# Fitting a nanobody to a loop and strand of a DUF4926 protein

An exposed beta strand poses a chemical problem: its backbone offers hydrogen bonds only to a partner in the right register, while the oily side chains around it are best shielded from water. The site on this DUF4926 domain-containing protein from Bacillota combined such a strand with a leucine- and proline-bearing loop and nearby charged groups. The binder was a nanobody, numbered here sequentially along its chain and not by an antibody scheme.

Target sequence: MLKEYDVVRAKSDLNPLIPRGTKGAVMLILHENPNKYEVEFVDENGETLELLTVGDDDLELVEN

Starting nanobody: QVQLVESGGGLVQAGGSLRLSCAASGLTFSLYGMGWFRQAPGKEREFVAAISRVGATYYADSVKGRFTISRDNSKNTQYLQMNSLKPEDTAVYYCAAMSQKGSSDGDWFDYWGQGTQVTVSS

Backbone model:
């Protein structure tokens, strides 16, 4: 289960603006069992691209 | 009931410009990403451009540099400025509203307009 402010990346293309590999941060845990998150996806400069509701299978935790 | 209504289509000479509008109702517009698709006769519907709820944009390679998507949340409207039009841009153009959920299956748009015809003559 991911935690708020975990750094993640998209495991696949999630919408037209969020290709596989796009980094983001978990902003809110919306639901458990199954886990659903609000994730803010960002560009290489840290600017927001999109806010999406996604599940565990959509995300990969990024190592710090 | 969600409605997306396109306008601004028509006939234009190659090299010309058109601006499409899509007025939305029945949803809280500021909470949705928006997009444009097109379909030419005998071809599959293809992605043209998208704009996120925060204004980030993405374009199909075939239109990049010529088309600009924008939105005005105060008017519940998105726009597609189409410059340097070519005969291959001839199609019915559809407004679409993006799902608020990410999806690996590519089902990214929940609502669709009826389309507006754009015809580019040589």
């Amino acid at each position: 289960m991911l935690k708020e402010y975990d750094v993640v990346r998209a495991k696949s293309d999630l919408n037209p603006l969020i290709p596989r590999g796009t980094k983001g941060a978990v902003m809110l845990i919306l639901h458990e069992n199954p886990n659903k998150y609000e994730v803010e996806f960002v560009d290489e400069n840290g600017e927001t691209l999109e806010l999406l509701t996604v599940g565990d299978d959509d995300l990969e935790l990024v190592e710090n | 009931q969600v409605q997306l209504v396109e306008s601004g289509g028509g006939l234009v000479q190659a090299g010309g410009s058109l601006r499409l509008s899509c007025a939305a109702s029945g949803l809280t517009f500021s909470l949705y990403g928006m997009g444009w698709f097109r379909q030419a006769p005998g071809k599959e519907r293809e992605f043209v451009a998208a704009i996120s709820r925060v204004g980030a944009t993405y374009y199909a390679d075939s239109v990049k540099g010529r088309f600009t998507i924008s939105r005005d949340n105060s008017k519940n409207t998105q726009y597609l400025q189409m410059n340097s039009l070519k005969p291959e841009d001839t199609a019915v153009y559809y407004c679409a509203a993006m799902s608020q959920k990410g999806s690996s299956d590519g089902d990214w748009f929940d609502y669709w307009g009826q389309g507006t015809q754009v015809t580019v003559s040589s």

Every structure and outcome below came from computer prediction, and none was confirmed by experiment.

In the starting model, the nanobody's F47, A50, Y58, M98, W108 and F109 gathered around the target's P16. Its CDR2 loop lay against target residues T48, L49 and L51, while CDR3 made backbone hydrogen bonds to the target's T53 and L14. Each design carried one swap and was compared with the current lead, the best sequence up to that point, which at first was the starting nanobody.

## Around the target's D13–L17 loop

The CDR2 swap T57P gave a predicted loss. T57 had only grazed the target's L17, and the proline design could not be placed on the target with confidence. So faint a contact was unlikely to explain the result. Proline restricts backbone angles and lacks an amide hydrogen, so it may have distorted this stretch of CDR2.

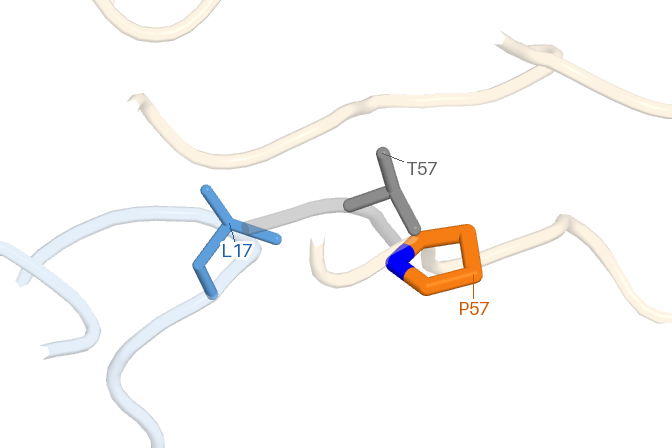
T57P near the target's L17, with the old side chain in gray, the new one in orange and target residues in blue. The close-ups each come from a single predicted structure, whose polar contacts are dashed; a bond that most other predictions lack is treated as absent in the text.

W108Y, in CDR3, was predicted to be severely damaging. The tryptophan had lain against the target's D13, L14, N15 and P16 and formed a hydrogen bond to the L14 backbone. With tyrosine, no reliable binding arrangement emerged. Both residues are aromatic, but tyrosine has a smaller ring and carries its hydrogen-bond donor in a different place, so it probably could not reproduce that fit.

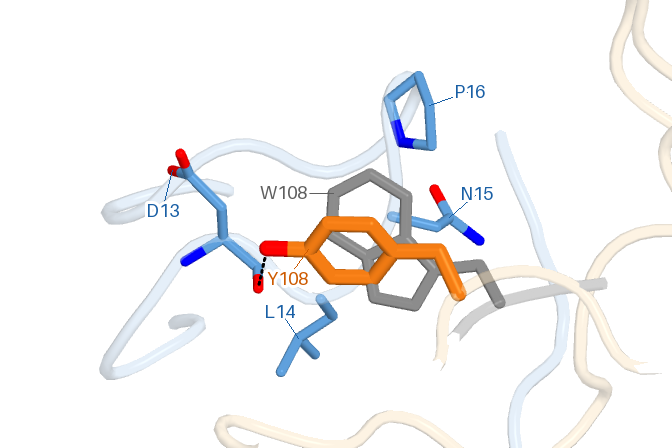
W108Y beside the target's D13, L14, N15 and P16.

W108K brought a large predicted loss as well. The model again failed to settle on a complex, leaving no lysine contacts to inspect. Lysine might seem a natural partner for the target's acidic D13, but a flexible, charged chain was presumably a poor substitute for a broad ring resting on the loop.

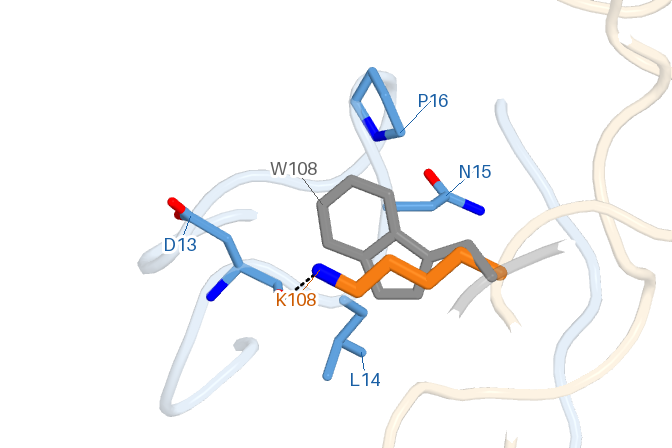
W108K with target residues D13 through P16.

## CDR3 beside T53 and D58

For K101H, the prediction was essentially unchanged. The binder's lysine had rested against the target's T53, and histidine did the same. A compact ring could apparently stand in for the lysine chain without adding anything, and the starting nanobody remained the current lead.

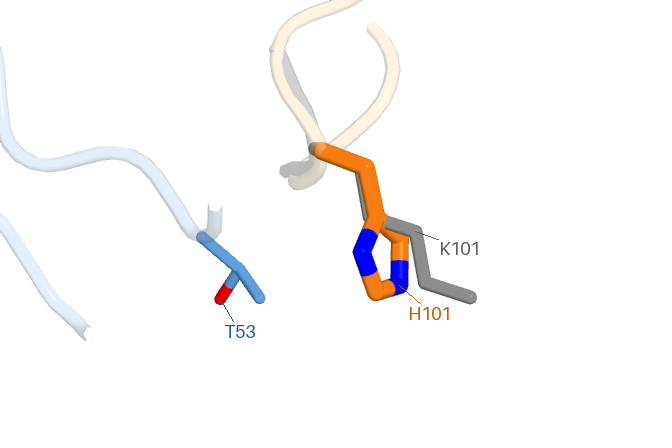
K101H next to the target's T53.

K101Y produced a predicted gain. Tyrosine kept the contact with T53 and also reached the target's K36, while the binder's S104 picked up a hydrogen bond to the target's D58. An aromatic face can lie comfortably along the hydrocarbon part of a lysine, which may have helped. With a second change appearing farther along CDR3, however, the gain could not be pinned on that contact. This design became the current lead.

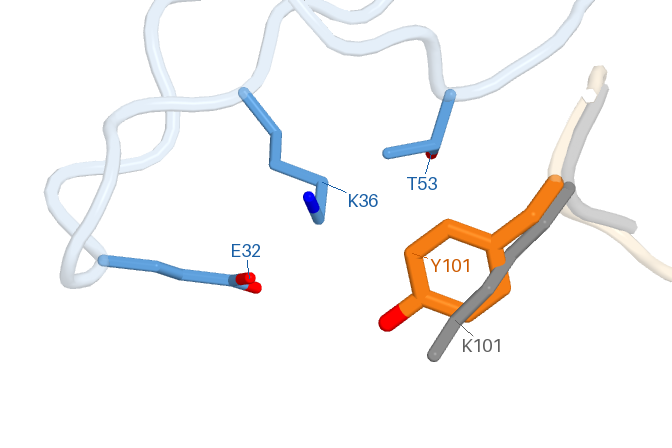
K101Y among the target's E32, K36 and T53.

On that new background, S104Y was predicted to be highly damaging. The serine had been hydrogen-bonded to the target's D58, and the tyrosine design yielded no trustworthy model of the complex. Tyrosine also has a hydroxyl, but holds it at the far end of a bulky ring. The likely trouble was too much side chain for a small polar spot.

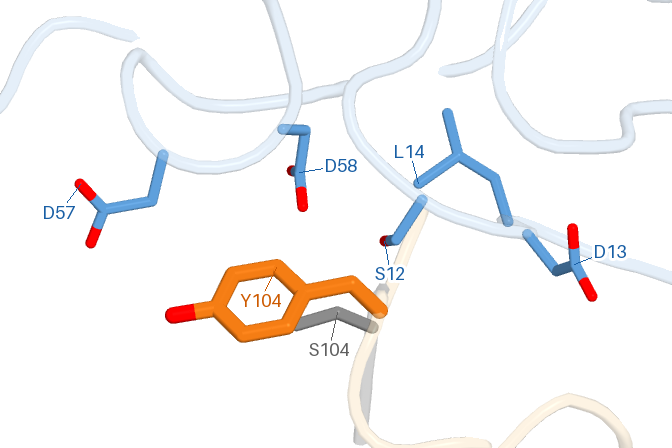
S104Y near the target's S12, D13, L14, D57 and D58.

## The CDR2 face

A large predicted loss followed S52R. In the current lead, the binder's S52 made a hydrogen bond to the backbone of the target's L49; with arginine, the nanobody's position became uncertain. A serine that reaches the partner's backbone sits very close to it, so there was probably no room for a long side chain, even with the target's acidic E50 nearby.

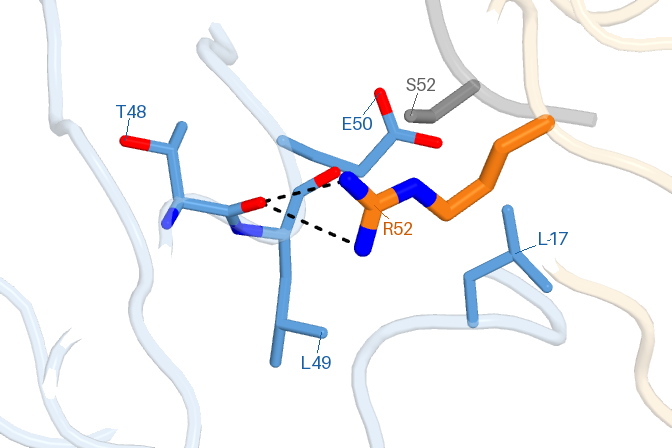
S52R alongside the target's L17, T48, L49 and E50.

Y58T was predicted to be advantageous. The binder's tyrosine had packed against the target's P16 and L17, and the much smaller threonine still touched both. Elsewhere in CDR2, R53 formed a salt bridge with the target's E38. One reading was that the ring had been larger than this spot required, and that trimming it let CDR2 settle more favorably. The current lead now carried Y58T/K101Y.

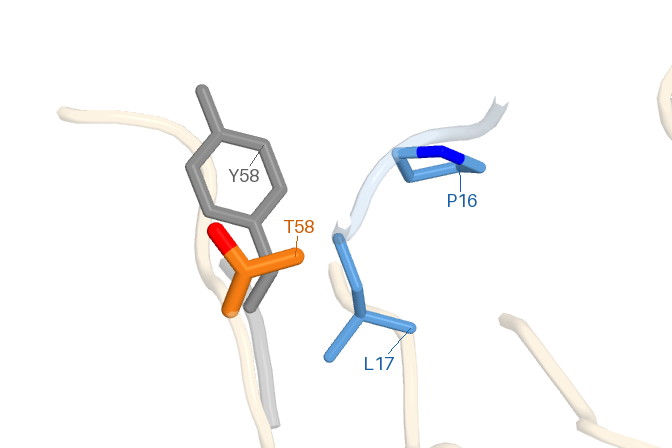
Y58T against the target's P16 and L17.

Changing that position again, with T58I, was predicted to be tolerated, with no real gain. Isoleucine met P16 and L17 just as threonine had, although the hydrogen bond from the binder's S104 to the target's D58 disappeared. Both side chains branch at the beta carbon and are smaller than tyrosine, suggesting that size and shape mattered more here than a hydroxyl. Threonine was retained.

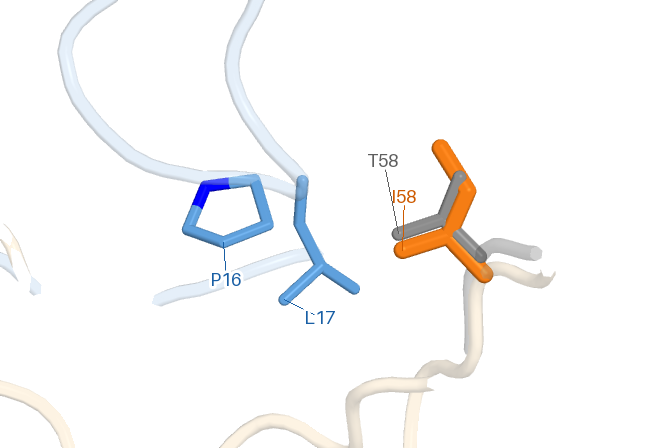
T58I against the target's P16 and L17.

## CDR3 between the loop and the strand

W108M resulted in a large predicted loss. Methionine still touched the target's D13, L14 and N15, but lacked tryptophan's contact with P16 and its hydrogen bond to the L14 backbone. The binder's A50 also came away from P16, S52 from L17 and Y101 from K36. A new backbone hydrogen bond between the binder's S104 and the target's D58 did not compensate. Hydrophobicity alone seemed insufficient: the flat indole and its NH group may have helped seat the whole interface.

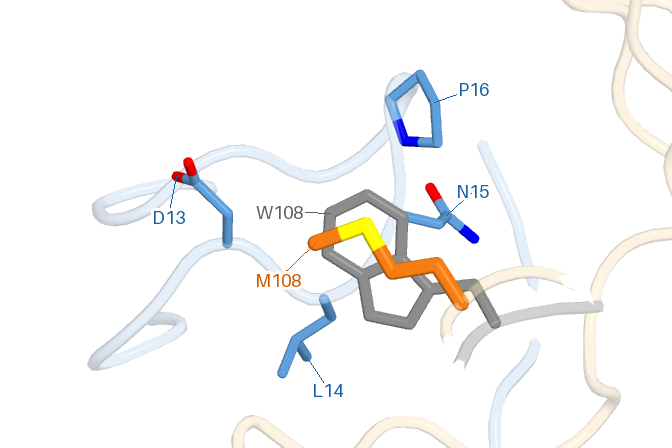
W108M beside the target's D13, L14, N15 and P16.

S104D left the prediction about where it was. In place of serine's hydrogen bond, aspartate put a negative charge close to the target's likewise negative D58. The binder's R53 lost its salt bridge to E38, and Y101 lost touch with K36. These changes looked unfavorable, so the contacts did not explain the neutral result. Aspartate is short and polar, which may have mattered more than its charge. The current lead kept serine.

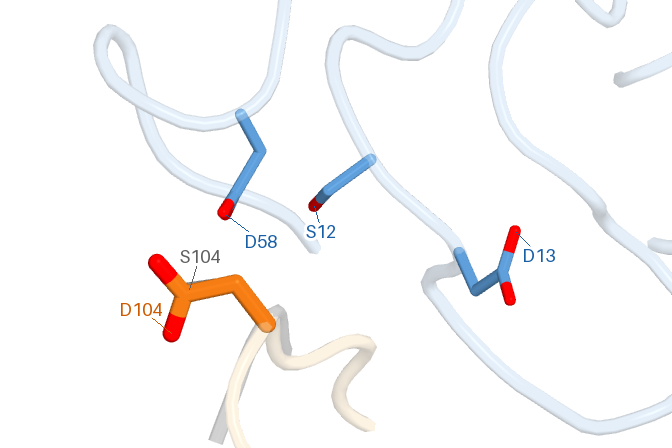
S104D near the target's S12, D13 and D58.

With S104L came a large predicted loss. Leucine gave up the hydrogen bond to D58 and only brushed the target's S12, L14, D57 and D58, while the binder's Y101 slipped away from K36. Since aspartate had been tolerated, the missing hydrogen bond was unlikely to be the whole cause. Taken with tyrosine, the result suggested that bulky, largely nonpolar groups did not suit these mostly polar surroundings.

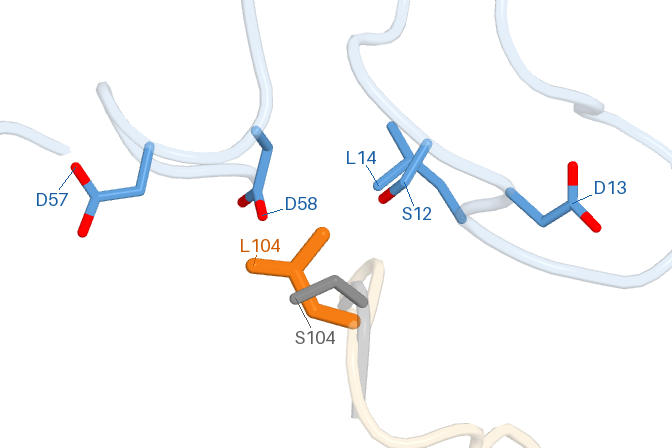
S104L among the target's S12, D13, L14, D57 and D58.

G102Y was predicted to be damaging. The binder's glycine had made a backbone-to-backbone hydrogen bond with the target's T53. Tyrosine preserved it and added packing against L14, L52 and D58, but the binder's A50 lost P16, S52 lost L17 and Y101 lost K36. The ring may have made room for itself by shifting the rest of the nanobody, or the loop may have needed glycine's conformational freedom. More local contact did not mean a better predicted interface.

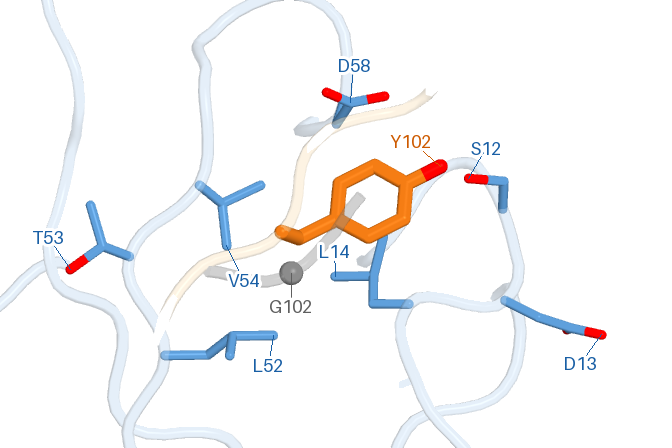
G102Y with the target's L14, L52, T53, V54 and D58.

## The flanks of CDR2 and CDR3

Back in CDR2, A56M led to a predicted loss. Alanine and methionine both packed against the target's L49, so the longer chain found no new partner, and the binder's S52 lost its contact with L17. Methionine is chemically compatible with leucine, but its extra length plausibly nudged a closely fitting loop out of place.

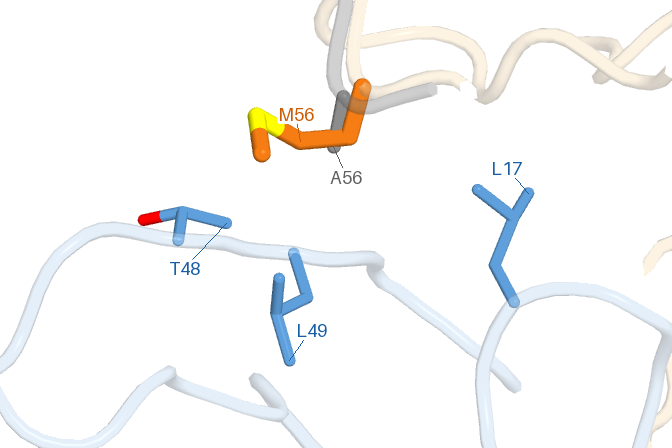
A56M near the target's L17, T48 and L49.

The CDR3 swap S99Y was predicted to do severe damage. Serine had made only glancing contact with the target's L52, and tyrosine had no consistent target contact at all. Meanwhile, the binder's R53 lost E38, M98 lost L17 and Y101 lost K36. The harm was probably indirect, with the large ring altering the shape of CDR3 just before the residues that paired with the target's strand.

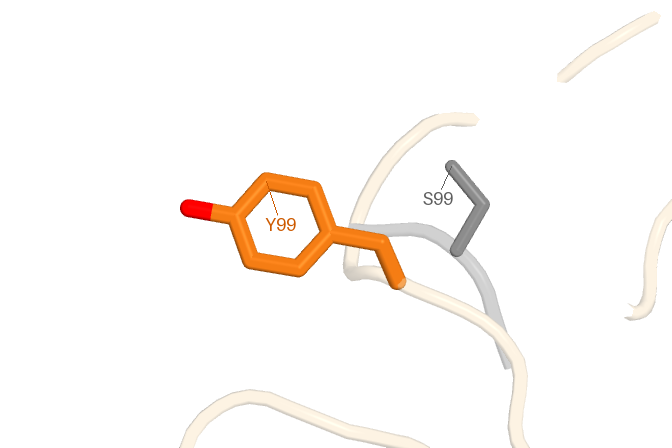
S99Y, with no target residue close enough to be drawn.

T57R was predicted to be tolerated, making no appreciable difference. Like threonine, arginine merely skimmed the target's L17, although the salt bridge between the binder's R53 and the target's E38 was lost. Acceptance of so different a side chain supported the idea that proline's earlier problem lay in the backbone. The swap was not carried forward.

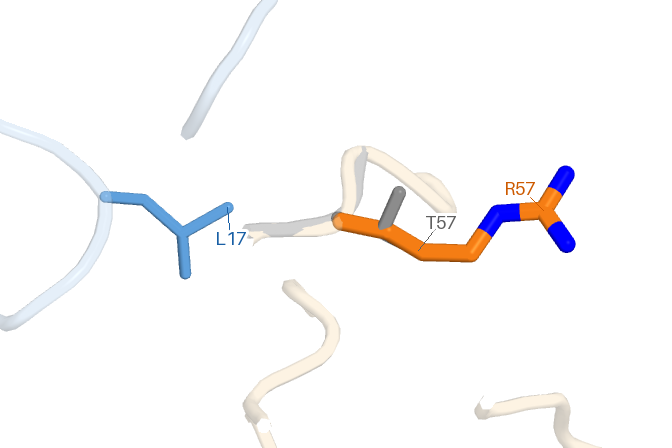
T57R near the target's L17.

Y101N also made little predicted difference. Where tyrosine had packed against the target's K36 and T53, asparagine only lightly touched L52 and T53. The binder's R53 and S104 also lost their polar links to E38 and D58. The contacts did not account for this tolerance, and it cautioned against treating the tyrosine ring, or either link, as essential on this background. The current lead kept tyrosine.

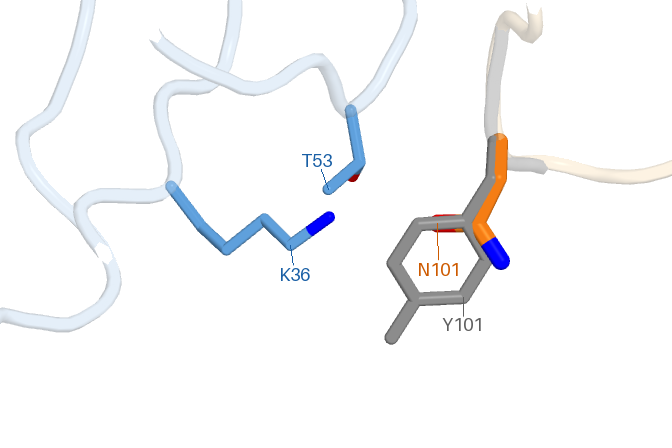
Y101N beside the target's K36 and T53.

## The L14–P16 surface

W108Y, this time on the Y58T/K101Y background, gave a predicted loss. Tyrosine packed against the target's L14, N15 and P16, but missed tryptophan's contact with D13 and its hydrogen bond to the L14 backbone. The binder's R53, Y101 and S104 also parted from E38, K36 and D58, respectively. The penalty was milder than on the starting nanobody, perhaps because the carried swaps steadied the complex, but the smaller ring still appeared to do only part of the indole's job.

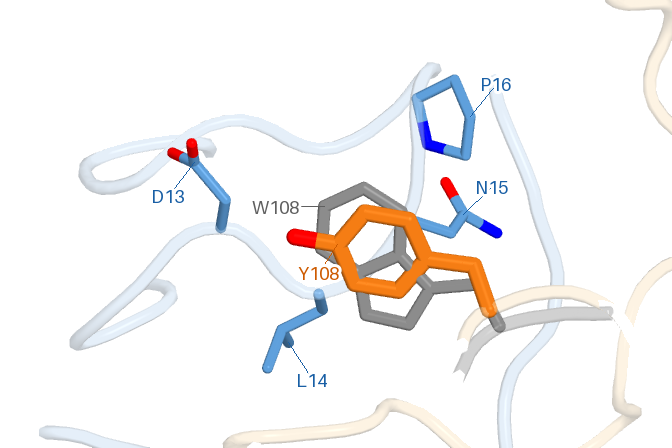
W108Y with target residues D13 through P16.

## The whole interface

The best design overall was Y58T/K101Y. It showed a large predicted gain over the starting nanobody, and its interface was modelled with moderate confidence.

Final nanobody: QVQLVESGGGLVQAGGSLRLSCAASGLTFSLYGMGWFRQAPGKEREFVAAISRVGATTYADSVKGRFTISRDNSKNTQYLQMNSLKPEDTAVYYCAAMSQYGSSDGDWFDYWGQGTQVTVSS

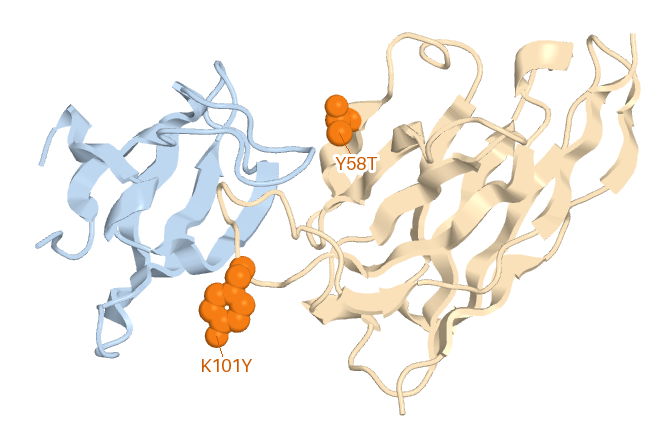
The final complex, with the target in pale blue, the binder in pale orange and the Y58T and K101Y side chains as orange spheres.

## What this target wants from a binder

The predictions favored a hydrophobic cradle for the target's P16, built from the binder's F47, A50, T58, M98, W108 and F109. The clearest requirement was tryptophan at 108, which combined broad packing with a hydrogen bond to the L14 backbone; tyrosine, lysine and methionine all fell short. At binder position 58, a modest branched side chain, threonine or isoleucine, was preferred to tyrosine.

Backbone hydrogen bonds formed the other main element, joining the binder's Q100 and G102 to the target's T53, and S103 to L14. The predictions favored keeping small residues close to the strand and within the loops that met it: S52, A56, S99 and G102, along with a short polar residue at 104. Tyrosine improved on lysine at 101, though asparagine later did about as well. The binder's salt bridge from R53 to E38 and hydrogen bond from S104 to D58 could both be lost with little predicted cost.

The changes to avoid, according to the predictions, were proline at binder position 57, replacement of W108, bulky nonpolar groups at 104, and large side chains at 52, 56, 99 or 102, even where they seemed to offer extra contact.